Nanobody design against a bacterial DUF411 domain-containing protein

Target sequence: MHVYKTETCGCCSLWVEHMEAAGFEVTVENLSNADLMALKERHGIPLELTSCHTALAGGYVFEGHIPAQSVKSFLEDSPEVAGLAVPGMPLGSPGMEHPRPQPYDVIAFDGKGNRTVFAHIDPR

Starting nanobody: EVQLVESGGGLVQPGGSLRLSCAASGSIFGFTNMAWYRQAPGKGRELVAGIVVYFMTMYADSVKGRFTISRDNAKNTLYLQMNSLRPEDTAVYYCAFYDFGSSTGSVKDYWGQGTLVTVSS

In silico complex, binder last:
């Protein structure tokens, strides 16, 4: 798994640790804000699904604070879509641990504007 | 439910400036991602500028250095300051807000009606 983030993104680094703890082999590349946004556009990540970091694995895009279990389940299924996203930085998502967590969705997207709920997560 | 209303469009000469406003009927504090899009006659809708993850700004290459996106949470308004306008900036400009509503289990899109910007001498 190759992760793109900014050098100073603390929550991105915590997400990388979450993925490593789950058994993923992770490499990291730090980009400027401008280069990271250009990379997201190049990979077809819609603005509405954009988060602070982008991971590539198995020919898929993984955008944002996705639970490692969702990534594992998705890769096992090997669906014909572009990837998964957790838009924004929901409190209680991996790397965003908080005493007042919120529910959030893991979204599958195909790069053609189609979006489906892959998983609903309630960290409360 | 949030309603969005764009304003500030109009006819302007090349090199001129306009400030677009997108007024929301409710609080915008909880929206992480929001954007301005535009659609010229006979073309697809394209991203102009966005705010993602509450604060990170992004711009299309064609507007970089000329346009500035901003938000005012106290006024529940998204702005687009457009300077050094060119004829190719002529389009209907739309604002969009994205709600990652966990209780509904889906991402919900909010769009305004659009405001026309015409850049012509």

All structures here are predicted, and the binding outcomes are computed from them rather than measured.

1. Mutations S106T and V107P: predicted affinity is down. In the starting CDR3, the backbone of S106 hydrogen-bonds to target D105, and V107 rests against target I107. Proline restricts the backbone and may disturb both contacts, though the variant cannot be placed reliably on the target. The starting nanobody remains the working design.

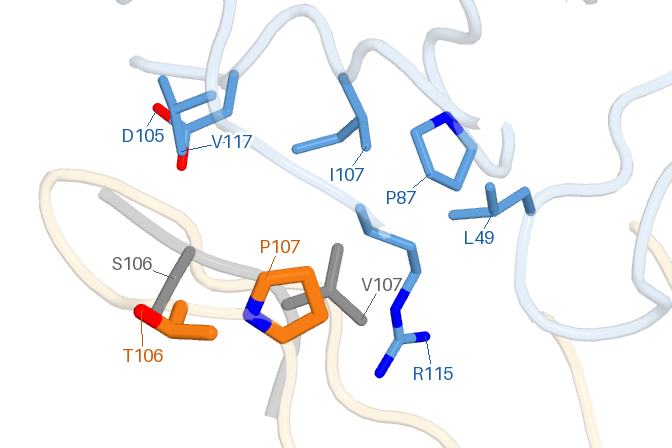
S106T and V107P near target D105, I107 and R115, with old side chains gray, new ones orange and target residues blue. Throughout, dashed lines are the polar contacts of just the one model drawn; the discussion ignores those that don't recur across predictions.

2. What M34F and G50L do, basically, is sharply reduce predicted binding. Binder M34 (CDR1) and G50 (CDR2) only graze target L47. No dependable complex emerges, perhaps because the larger side chains crowd the nanobody's own structure. Neither is kept.

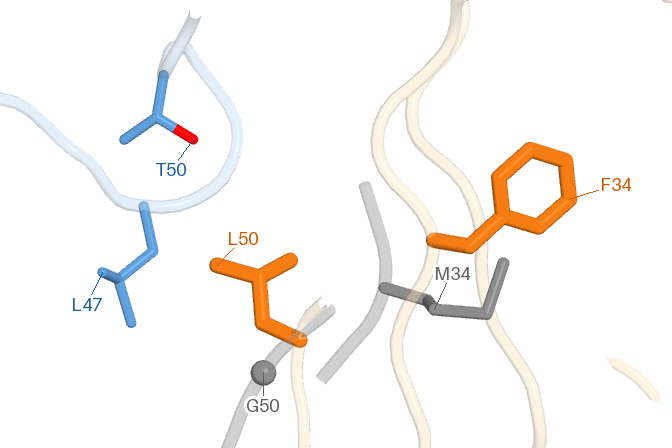
G50L and M34F beside target L47 and T50.

3. The N33V and V52Y changes badly hurt predicted binding. Binder N33 (CDR1) hydrogen-bonds to the backbone of target L47 and T50, while V52 (CDR2) touches both residues and target M37. Valine cannot make those side-chain bonds, and tyrosine may be too large for the space. The variant's position is uncertain, and it is dropped.

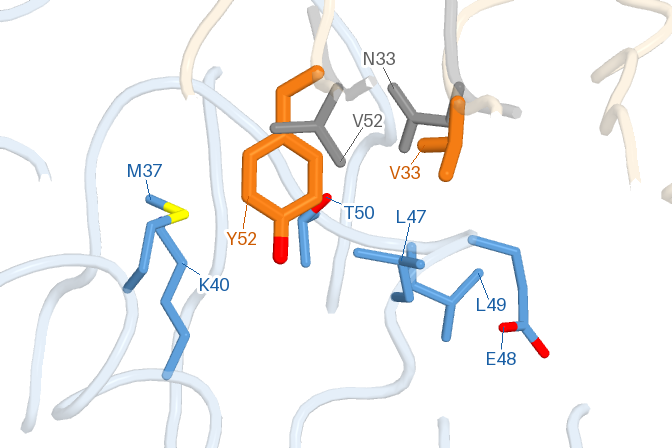
V52Y and N33V near target M37, L47 and T50.

4. T32H, M34L and M56F on this target: a predicted impairment. In the working design, T32 (CDR1) lies against target G88, M34 skims target L47, and M56 (CDR2) meets the helical target residues N33 and M37. Rigid rings may fit less well than the small threonine and flexible methionine, but there is no trustworthy pose to check. The working design stands.

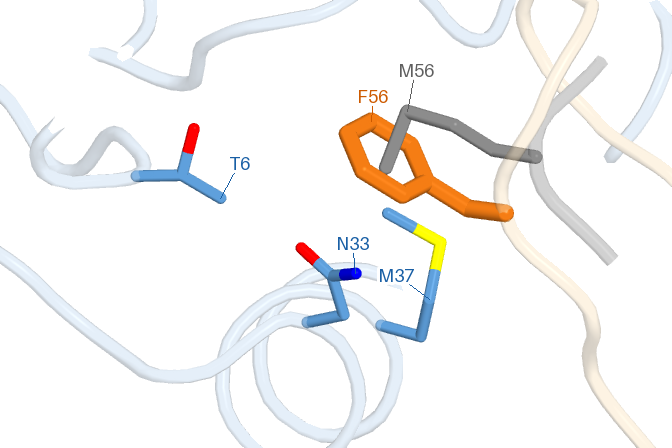
M56F beside target N33 and M37.

5. Built into the working design, V52W, V53L and Y98N greatly loosen modelled binding. Binder V52 contacts target M37, L47 and T50, its neighbour V53 contacts target S51, G88 and M89, and Y98 (CDR3) contacts target L47 and E48. Adding bulk in CDR2 while removing an aromatic ring in CDR3 plausibly spoils the fit in both places. The variant finds no clear placement and is discarded.

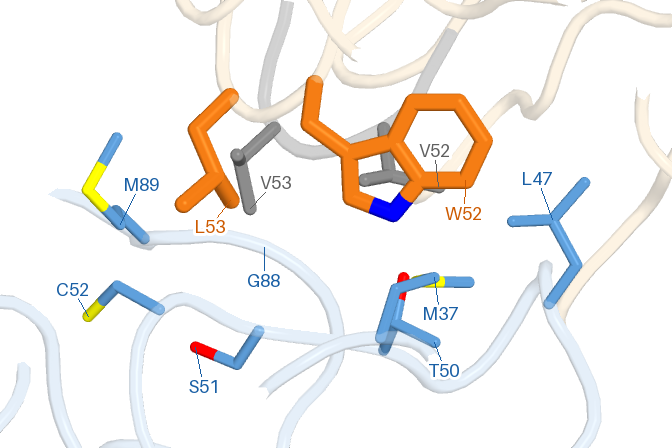
V53L and V52W among target M37, T50, S51 and M89.

6. G50P, Y54F and G101A leave the nanobody's predicted hold looser than the working design's. Binder Y54 (CDR2) leans on target M89, while G50 and G101 (CDR3) brush target L47 and D105, respectively. Glycine allows backbone shapes that other residues resist, so losing two could strain the binder. The new contacts are unresolved, and nothing carries forward.

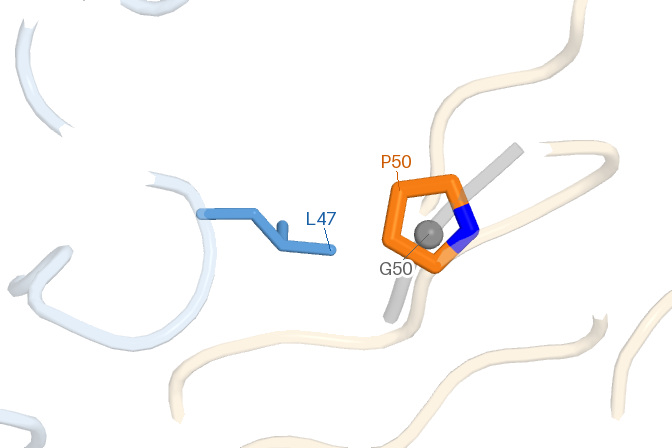
G50P next to target L47.

7. Mutations G50S, Y98F and D109E: predicted affinity is far down. Serine adds a side chain near target L47, phenylalanine removes the hydroxyl from a ring lying against target L47 and E48, and glutamate lengthens the CDR3 side chain that forms a salt bridge with target R115. Without a credible pose, it is unclear why such modest changes cost so much. The working design is unchanged.

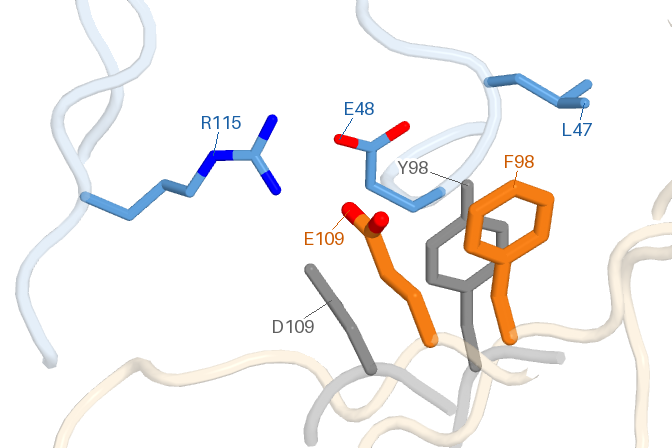
Y98F and D109E with target L47, E48 and R115.

8. What M56R, Y98A and F100A do is cut expected binding severely. The alanines strip two rings from CDR3: Y98, against target L47 and E48, and F100, against target E48 and P87. Arginine puts a charge where methionine meets target N33 and M37. Lost nonpolar contact is a reasonable guess, although no firm complex is modelled. The variant is set aside.

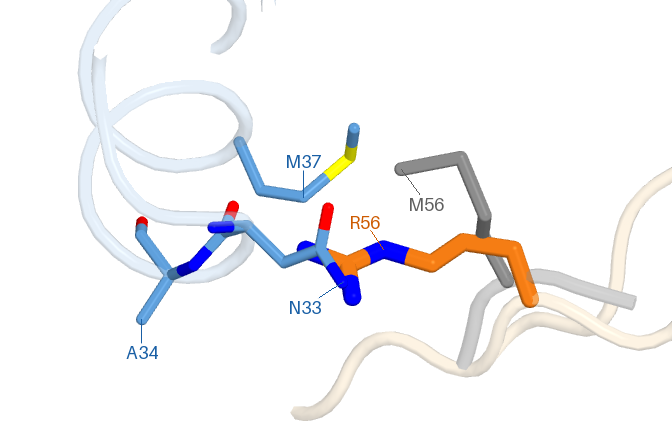
M56R near target N33, A34 and M37, with the variant laid onto the earlier design's pose.

9. The T32V, N33W and G50A changes greatly hurt predicted binding. Valine roughly preserves the shape of threonine beside target G88, but tryptophan puts a large ring where binder N33 bonds to the backbone of target L47 and T50. Crowding there or at binder position 50 may explain why no convincing pose appears. The starting nanobody is still the working design.

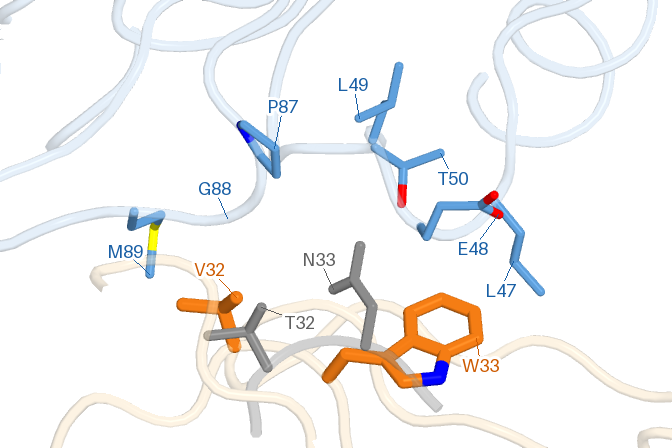
N33W and T32V near target L47, T50 and G88.

10. F55D and M58R on this target: a large predicted improvement. In CDR2, M58 touches target M37 and L47. Arginine keeps the L47 contact and forms a salt bridge with target E41, its long stem and charged tip suiting a nonpolar patch beside an acid. Binder position 55 has no stable target contact before or after, so the bridge is the likelier cause, though the mutations are not tested apart. Elsewhere, V53 gains target C52 and Y54 gains target C9 and C52, while binder A35, L47 and Y98 lose their packing against target L47. This variant becomes the working design.

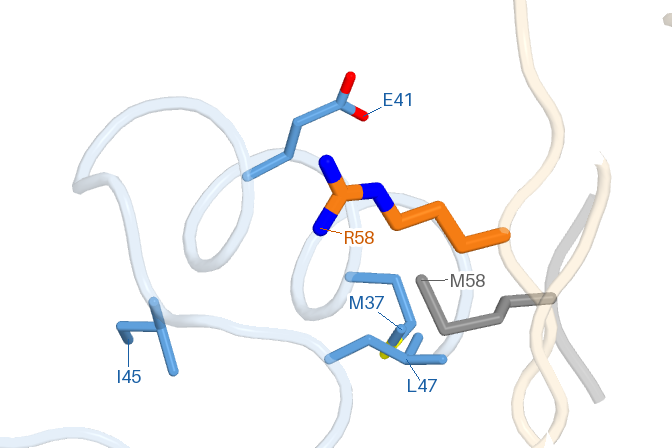
M58R with target M37, E41, I45 and L47.

11. Introduced into the working design, Y54M, S102T and V107L roughly preserve predicted binding. Methionine keeps target C9 but gives up tyrosine's contacts with target C52 and M89, and binder M56 loses target L36. In CDR3, position 102 still only grazes target P103, and position 107 trades target I107 for R115. These contacts appear exchangeable, or their effects cancel. The mutations are not adopted.

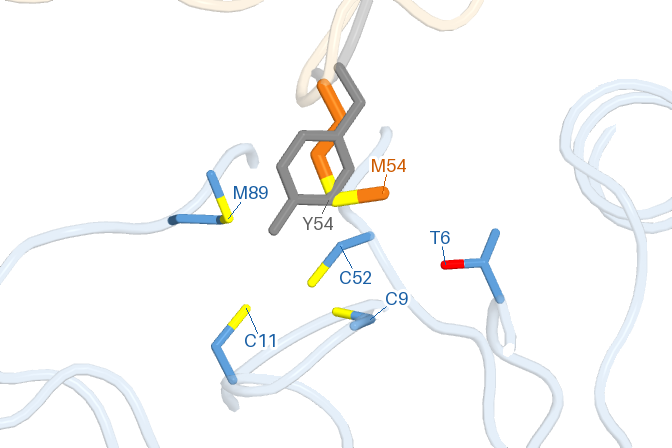
Y54M near target C9, C52 and M89.

12. F29S, T32V and V107L leave the modelled hold on the target tighter. V32, with a methyl in place of a hydroxyl, turns what is now a glancing contact with target G88 into close packing. The longer L107 reaches target E48 and R115 instead of I107, while position 29 (CDR1) makes no lasting contact either way. Better packing in two loops may account for the gain. All three mutations join the working design.

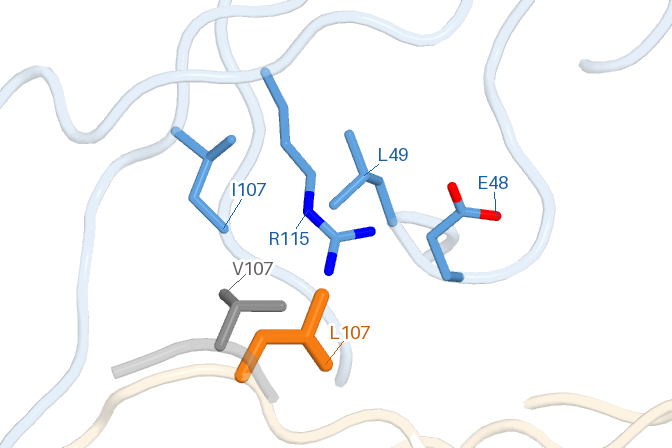
V107L among target E48, I107 and R115.

13. Mutations V52I, T57W and G105Y: predicted affinity is down steeply. Binder V52 already sits against target M37, L47 and T50, whereas T57 (CDR2) skims target M37 and G105 (CDR3) skims target P103, Y104 and D105. Every replacement is larger, which suggests crowding, but the variant has no reliable placement to show where. It is dropped.

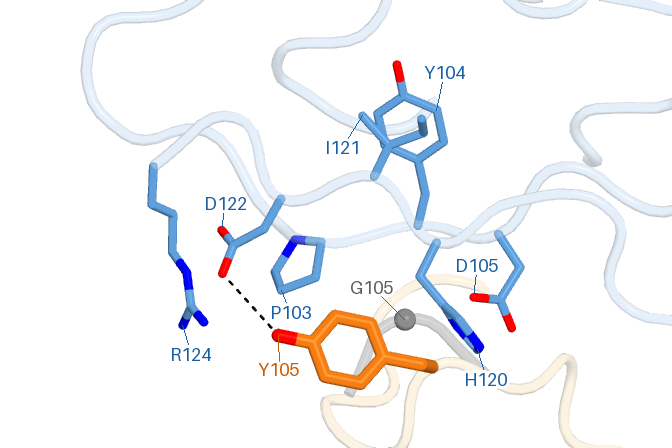
G105Y beside target P103, Y104 and D105.

14. What V53Y, R58L and S103R do, in short, is greatly reduce computed binding. Leucine cannot keep the salt bridge from R58 to target E41, and tyrosine may overfill the space V53 occupies against target S51, C52 and M89. Binder S103 (CDR3) lightly touches target P103 and R124, so arginine there could meet a like charge. With the pose unresolved, any of these may contribute. The working design stays.

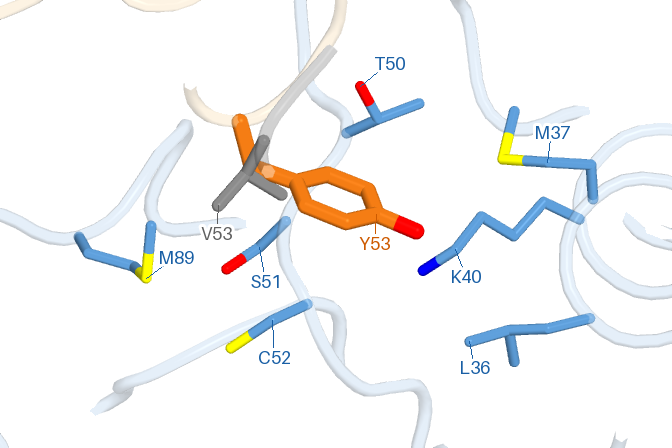
V53Y near target S51, C52 and M89.

15. The Y54F, M56L and G101Y changes hurt predicted binding. F54 retains target C9, C52 and M89, but L56 holds only target N33 and M37, losing L36. Y101 lies against target P90 and Q102, where glycine only brushes Q102, and binder L107 loses target E48. The added ring apparently does not repay the losses, and the variant is not kept.

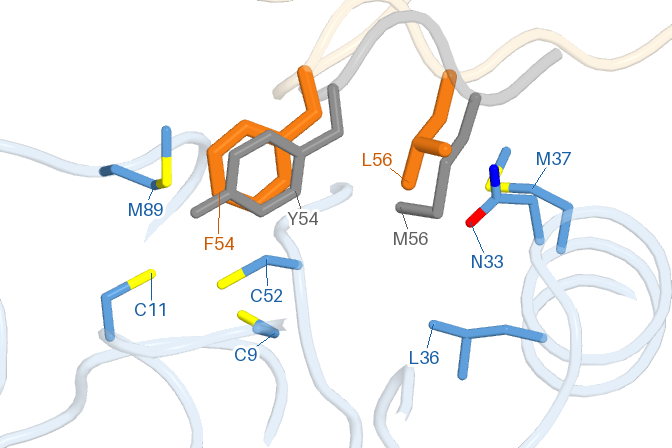
Y54F and M56L with target C9, N33, L36, M37 and C52.

16. N33A, V52A and S102T on this target: a predicted improvement. Binder A33 exchanges hydrogen bonds to the target backbone for packing against target L47, A52 keeps only target T50, and T102 grazes target Q102 and P103. Meanwhile, V32 moves from target G88 to E48 and P87, and Y54 gains a backbone hydrogen bond to target N33. Target R115 loses both its contact with L107 and its salt bridge with D109. The smaller side chains may let the nanobody settle into a better overall fit. This is the new working design.

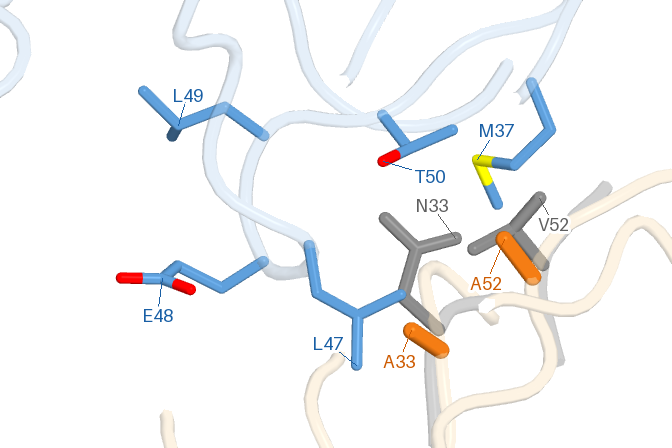
V52A and N33A beside target M37, L47 and T50.

17. Added to the working design, I28T, F100T and G101S leave expected binding about level. Position 28 (CDR1) has no persistent contact in either form. Threonine gives up the packing of F100 against target P90 and Q102 and only skims P87 and Q102, while S101 keeps the backbone hydrogen bond to target Q102. The ring seems dispensable in this setting, but the working design is retained.

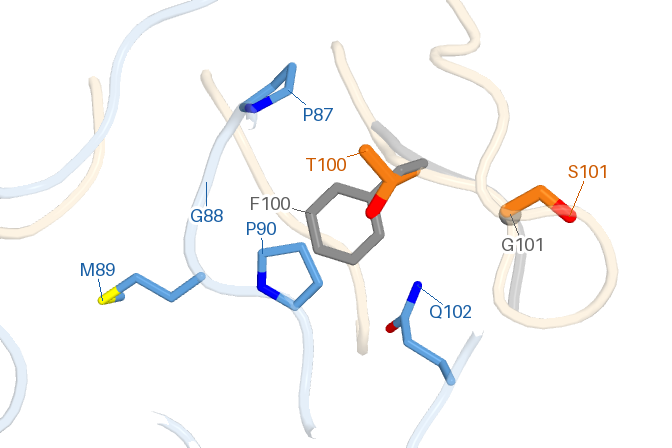
F100T and G101S near target P87, P90 and Q102.

18. Y54M, F100T and G101S leave the predicted hold much as it was. M54 loses target C9 but keeps target C52 and the backbone hydrogen bond to target N33, which needs no particular side chain. T100 again makes only light contact, and S101 now merely brushes target Q102 and P103 without a hydrogen bond. The contacts do not explain why these losses cost so little. The variant is not carried forward.

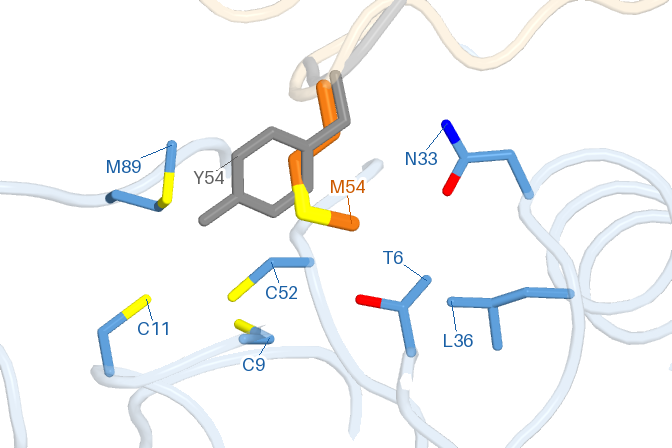
Y54M with target C9, N33 and C52.

The best design overall is variant 16, which carries F29S, T32V, N33A, V52A, F55D, M58R, S102T and V107L. Its interface is modelled with confidence, and it is predicted to bind far better than the starting nanobody.

Final sequence: EVQLVESGGGLVQPGGSLRLSCAASGSISGFVAMAWYRQAPGKGRELVAGIAVYDMTRYADSVKGRFTISRDNAKNTLYLQMNSLRPEDTAVYYCAFYDFGTSTGSLKDYWGQGTLVTVSS

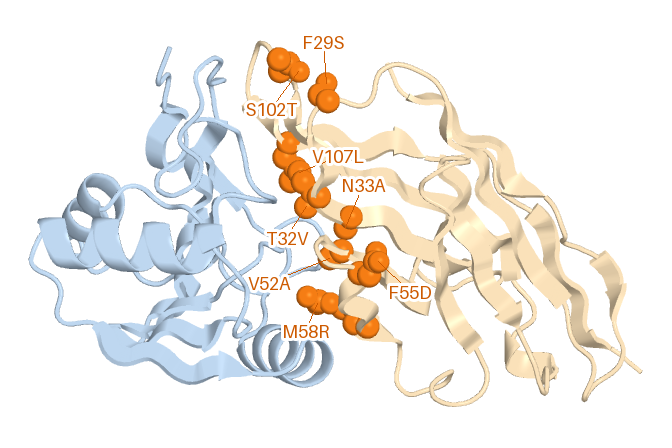
The final complex, with the target pale blue, the binder pale orange and side chains that differ from the start as orange spheres.

The predictions favor an interface built largely on CDR2, although every variant combines mutations, so preferences at single positions are inferences. Binder position 58 suits arginine, which lies along target M37, E41 and L47. It forms a salt bridge with E41 when introduced and hydrogen-bonds to the backbone of target I45 in the final model. Position 56 suits a flexible methionine against the target helix from N33 to K40, and position 53 a compact valine against target S51 and M89. Position 54 accepts tyrosine or methionine beside target C52.

Around target residues 47 to 50 and P87, the predictions favor alanine at binder positions 33 and 52, aliphatic side chains at 32 and 107, and tyrosine at 98. CDR3 adds hydrogen bonds from S106 to target D105 and from G101 to target Q102, though the latter appears expendable, as do the F100 ring and the salt bridge to target R115. The changes to avoid, each seen only in variants with weaker predicted binding, are added bulk at binder positions 52 and 53, valine or tryptophan at 33, proline at 107, and replacement of G50, M56, R58 or Y98.